# Minibinder substitutions against a phage integrase SAM-like domain

The target is a phage integrase SAM-like domain-containing protein from Flavobacterium.

Target sequence: MIQISIPVKKHVKKYLIKKYGEIHTISKKTFLGLLLLELISNEADTSDIDFRDHDKYKMEIPELYFNTKGFSVNRKKLKFLGLCLERLFFEDFYSFVDVELAKGKANAWQSVKLFLFLYKIDENDMKLESMYRNYQRHCGEKITEKKLNTIVRS

Starting binder sequence: GLREQEAEVRAEIARLRKEVRKVYASIPKGGNPEAREERIIDLVIQFYRASKKLAMLEAEREAQEAAQ

Predicted complex (target, then binder):
């Protein structure tokens, strides 16, 4: 097994730990494993990319994938993987709040607060107000898309 | 039925995997790197949504079979 560390923000790391555990072992049978295997190339990259505001999430890769593909992970690929993982975080966040609202037991503010609590994300990681406003923007974008789809179909 | 829907979602997952590989492997000559990254991220989200849909369909089918 060969370890790689993906630079991610603290809230994304806490989300990944809750969802996949402290270390994720890559396999072709998991979504995350397939994503990693599709995104890696042999291309060398000398980009000056700064990860100083990032934490690291560990993944383990079978050596077979390195031996058969000329496997390479550079800083540009690590940044891109981190961006993908953050987008997955927000995708699950929106879905969680939508489901909680559909249950009728909590409002959006309470649902956002519950999400952060379940994933152990504190105010130093992500502010509650910022996440709430992010959800509101997401809802506004969803309404706009619905109106466009209605116009196109009519 | 459910088995047909599962097969359709599995085919969509396979298509999305191939498309991610194609877009990612494309040479960035003359292309906008930011646009390519956004395209791949959009495909990754579609792939993730399809994976969740498949899990839901499998659970529903198993529940129906257990009720028989």

All structures and binding effects described here are computed predictions, and none is measured in the laboratory.

## Helix 2 and the charged contacts around it

What does Y48F, in the binder's helix 2, do to the starting design? Predicted affinity is far lower. Y48 lies against target F31, L88 and E91 and hydrogen-bonds to target K19 and D92. Phenylalanine lacks only the hydroxyl, yet the binder can no longer be placed reliably, which suggests that those bonds help anchor it.

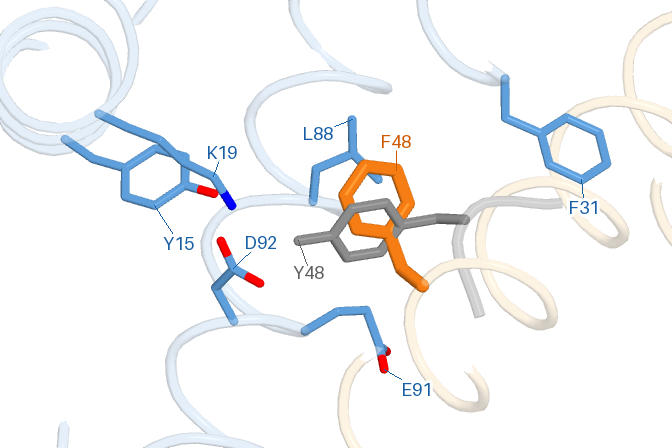
Y48F near target K19, F31 and D92, with the old side chain gray, the new one orange and target residues blue. Dashes in these pictures mark polar contacts in a single prediction; only those that persist from model to model count as bonds in the text.

How does R21K, in helix 1, compare? It scores level with the running best, still the starting design. Arginine forms a salt bridge with target E38, whereas the shorter lysine only grazes it, so this bridge appears dispensable.

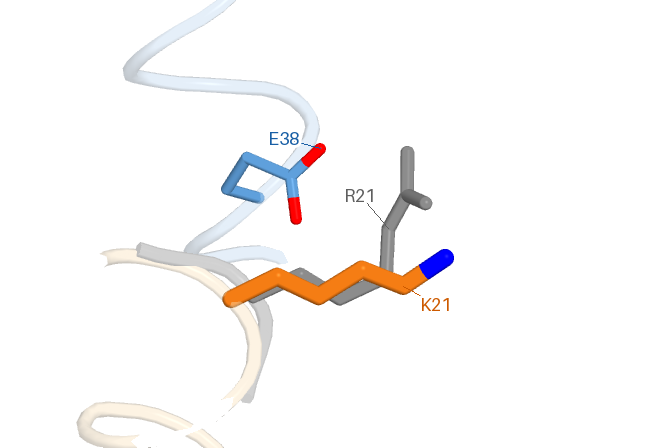
R21K beside target E38.

What happens with Y48M? The variant underperforms badly in silico, and its position on the target is uncertain. Flexible methionine offers neither a ring to set against target F31 nor a hydroxyl for target K19 and D92, a likely cause.

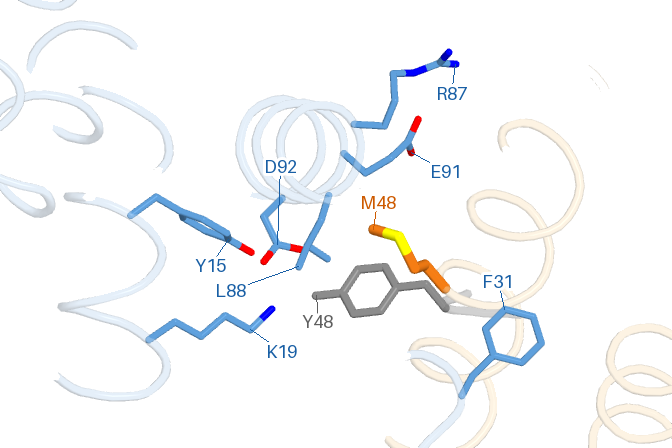
Y48M among target K19, F31, L88 and D92.

What follows from reversing a binder charge with E38R? Predicted affinity hardly changes, and the substitution is dropped. Binder E38 pairs with target R87, while arginine finds no lasting partner, so that salt bridge seems to contribute little.

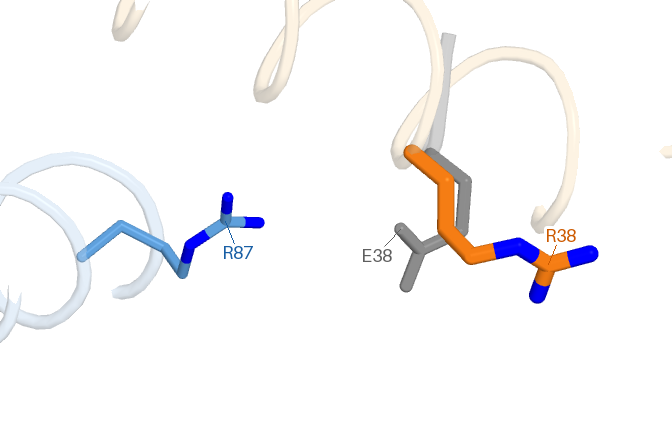
Binder substitution E38R beside target R87.

## The middle of helix 2

Does the extra carbon of V44I make a difference? The modelled interaction stays about as strong, and valine remains. Both side chains rest on target L35, so the added bulk brings no new partner.

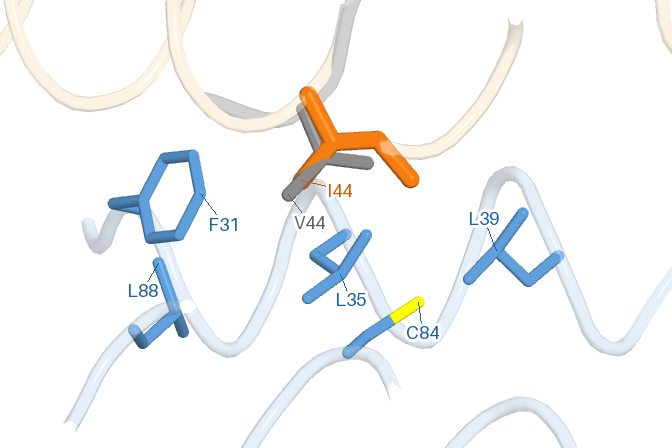
V44I near target F31, L35 and C84.

How does F47W fare? It scores far above the starting design and becomes the running best. Phenylalanine touches target F31 and L34, and tryptophan also reaches target L35 and E38. Its larger ring system probably buries more of this mostly nonpolar helix face.

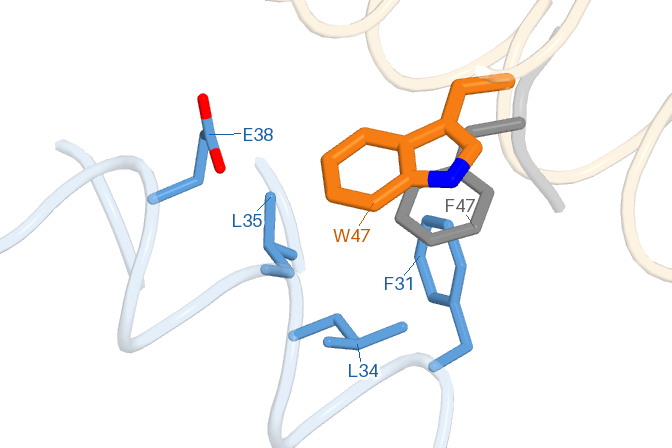
F47W against target F31, L34, L35 and E38.

With W47 in place, what does I45K do? Predicted affinity is lower. Lysine keeps isoleucine's contacts with target R87 and E91 but loses target L88, and the bridge from binder E38 to target R87 disappears. Placing a positive charge against that arginine may be the problem.

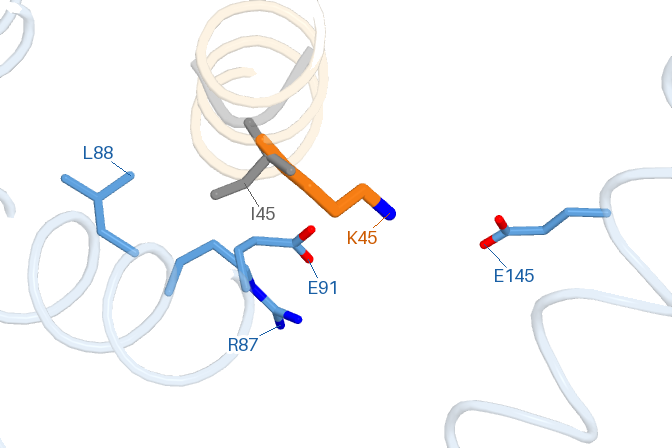
I45K near target R87, L88 and E91.

What about I45F+Y48E? The modelled interaction gets much weaker. Binder F45 adds a contact with target C84, but E48 loses tyrosine's hydrogen bonds and brings a negative charge close to target D92. Repulsion and lost bonds are plausible causes, though this step does not separate the substitutions.

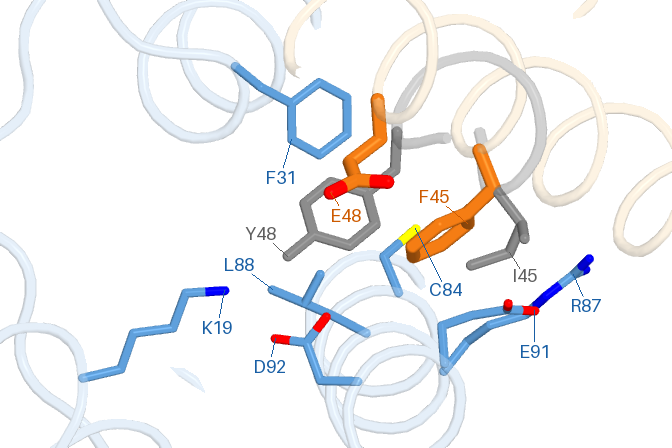
I45F+Y48E with target K19, C84, R87 and D92.

## Helix 2 opposite the target's helices

What is the effect of R49I+K52Y? The pair scores far below the running best. Binder R49 forms a salt bridge with target E91, while K52 pairs with target D92 and hydrogen-bonds to target S95. The variant has no dependable placement, perhaps because this acidic patch needs a positive partner.

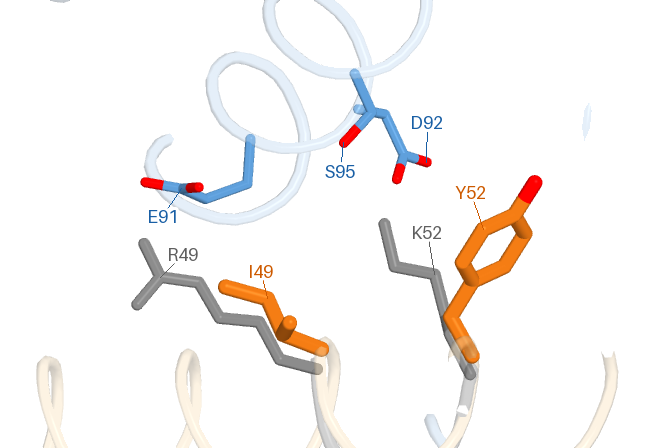
R49I+K52Y opposite target E91, D92 and S95.

How does W47L change the picture? Predicted affinity is lower. Leucine still meets target F31 but gives up tryptophan's contacts with target L34, L35 and E38. Being hydrophobic seems insufficient without the breadth to span this surface.

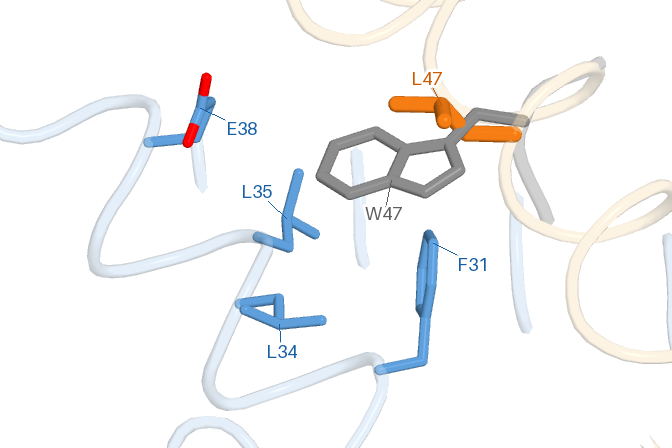
W47L beside target F31, L34, L35 and E38.

What comes of shortening a side chain with I45A? It outperforms the running best in silico and is carried forward with W47. Alanine keeps target R87 and E91 and loses target L88. Binder D42 replaces binder E38 as the partner of target R87, and binder V44 reaches target F31.

A small, neutral residue may let the helix settle more comfortably. I45K shares several of these shifts, including the loss of target L88, so those shared changes cannot alone explain either outcome.

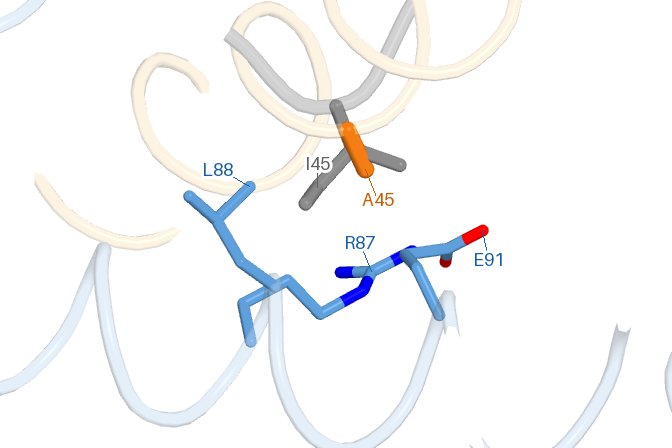
I45A near target R87, L88 and E91.

## The target's loop and the site around binder position 48

What does E34K+R36K, near the start of helix 2, bring? The modelled interaction gets stronger, and both substitutions join the running best. Neither original residue has a lasting contact, and afterwards binder K34 only brushes target S47 and D48 while K36 stays free.

Elsewhere, binder Y24 gains contacts with target N42 and A44, moving its hydrogen bond from the backbone of target L39 to that of A44. Removing a negative charge near this acidic loop may help, but the direct contacts explain little, and neither substitution is tested alone.

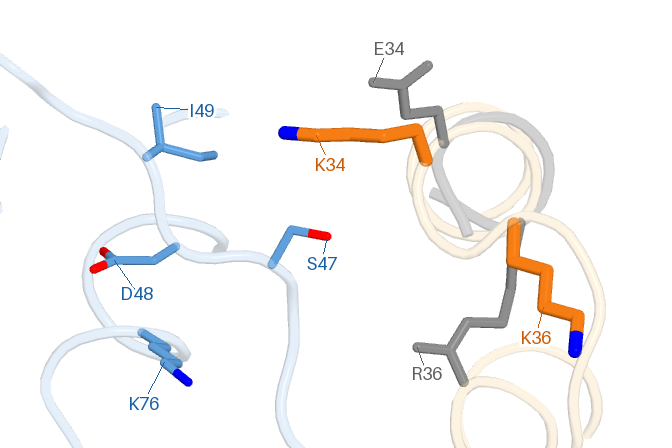
E34K+R36K with target S47, D48, I49 and K76.

Where does Y48V rank? It scores far below the running best. Valine still touches target F31, L88 and E91 but cannot hydrogen-bond to target K19 or D92. Nonpolar contact alone appears inadequate here.

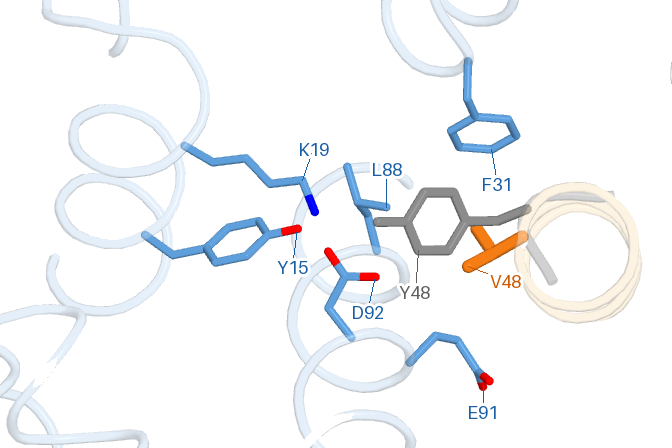
Y48V among target K19, F31, L88 and D92.

And Y48R? Predicted affinity is again far lower. Arginine trades tyrosine's hydrogen bonds for a salt bridge with target D92, but sits close to the positive target K19. A site holding both charges probably suits a neutral hydroxyl, which can both donate and accept hydrogen bonds.

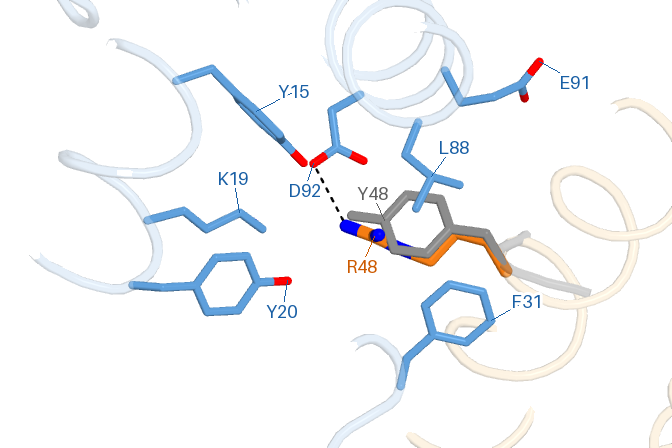
Y48R near target K19, F31 and D92.

How does V20L+E37R perform? It ties roughly with the running best in silico and is not kept. Binder L20 meets target E38 more fully than valine does. Binder R37 exchanges glutamate's hydrogen bonds to target S47 for one to the backbone of target D45 and a salt bridge with target D48. Gains and losses may cancel.

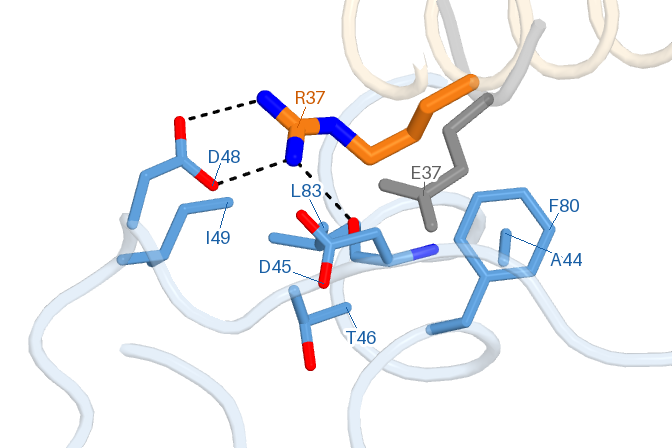
E37R beside target D45, T46, D48 and F80.

What results from E37K+A45V? The modelled interaction gets weaker. Binder K37 retains target F80 but loses target T46 and S47, without the replacement bonds that arginine makes. Binder V45 has the same partners as alanine. A looser hold on the loop could be responsible, as could the extra bulk at position 45.

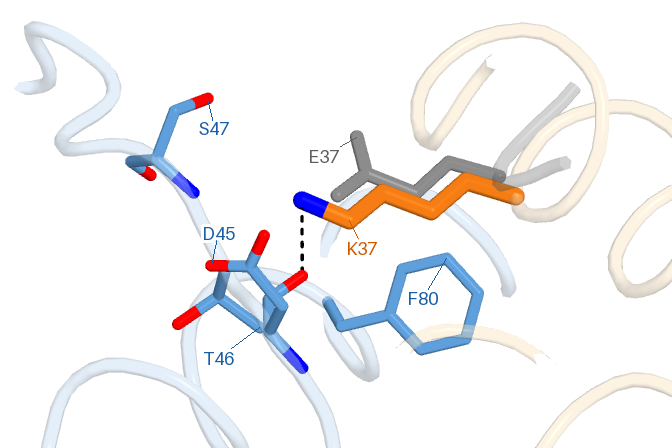
E37K near target T46, S47 and F80.

## The binder's aromatic pair

What does a larger ring do in Y48W? It underperforms the running best in silico, though by less than the other replacements at this position. Tryptophan preserves the packing and a hydrogen bond to target D92, but not the bond to target K19. That partial match may explain the milder loss.

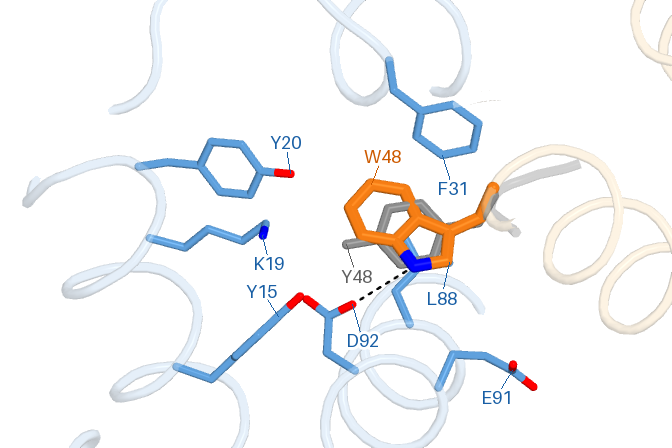
Y48W among target K19, F31, L88 and D92.

How does the binder respond to Y48A+S51K? Predicted affinity is far lower. A48 touches only target E91, and K51 loses serine's faint contact with target F31. The binder shifts, breaking the salt bridges from its R17 and R21 to target E38. This fits an anchoring role for tyrosine, although S51K may contribute.

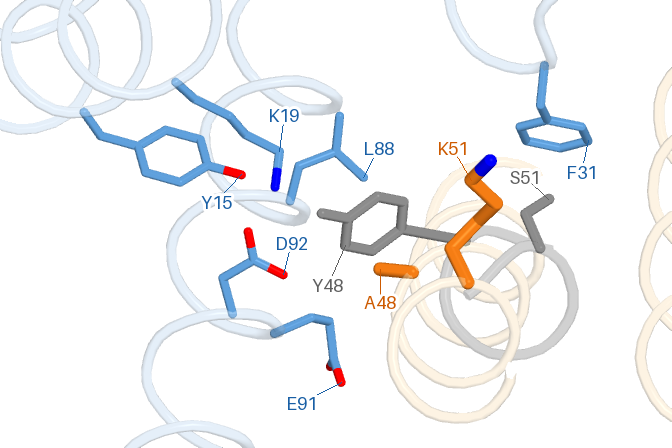
Y48A+S51K with target K19, F31, E91 and D92.

What is the outcome of R17V+W47I? It scores below the running best. Neither new residue holds a contact, so arginine's salt bridge to target E38 goes, along with tryptophan's coverage of target F31, L34, L35 and E38. The result echoes W47L, but each substitution's share is unknown.

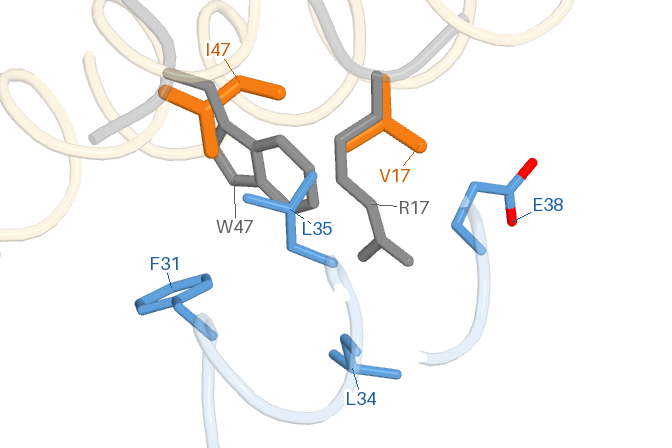
R17V+W47I near target F31, L34, L35 and E38.

## The whole interface

The overall best design carries E34K+R36K+I45A+F47W. Its predicted affinity is far higher than that of the starting design, and its interface is modelled with confidence.

Final binder sequence: GLREQEAEVRAEIARLRKEVRKVYASIPKGGNPKAKEERIIDLVAQWYRASKKLAMLEAEREAQEAAQ

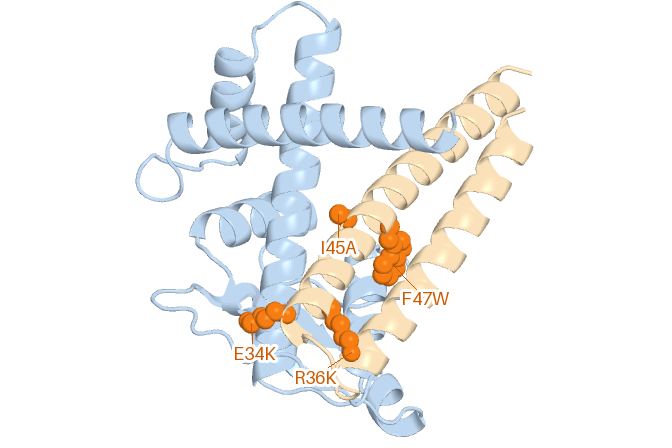
The final complex, with the target pale blue, the binder pale orange and the side chains that differ from the start as orange spheres.

The predictions favor an interface built around neighboring aromatic residues on binder helix 2. Position 48 calls for tyrosine, with its ring against target F31 and L88 and its hydroxyl linking target K19 and D92. Position 47 does best with tryptophan, broad enough to span target F31, L34, L35 and E38. Nearby, alanine is preferred at binder position 45, and valine or isoleucine serves at 44.

Around this center, the favored design keeps positive R49 and K52 opposite target E91 and D92. Its Y24 and E37 hydrogen-bond to the target's loop and, with its I40 and I41, cover target F80. Lysines at binder positions 34 and 36 are favored as a pair, while the salt bridges from binder positions 21 and 38 seem to matter little.

For the binder, the predictions argue against replacing Y48, shrinking W47, putting lysine at position 45, or removing the positive charges at 49 and 52 together.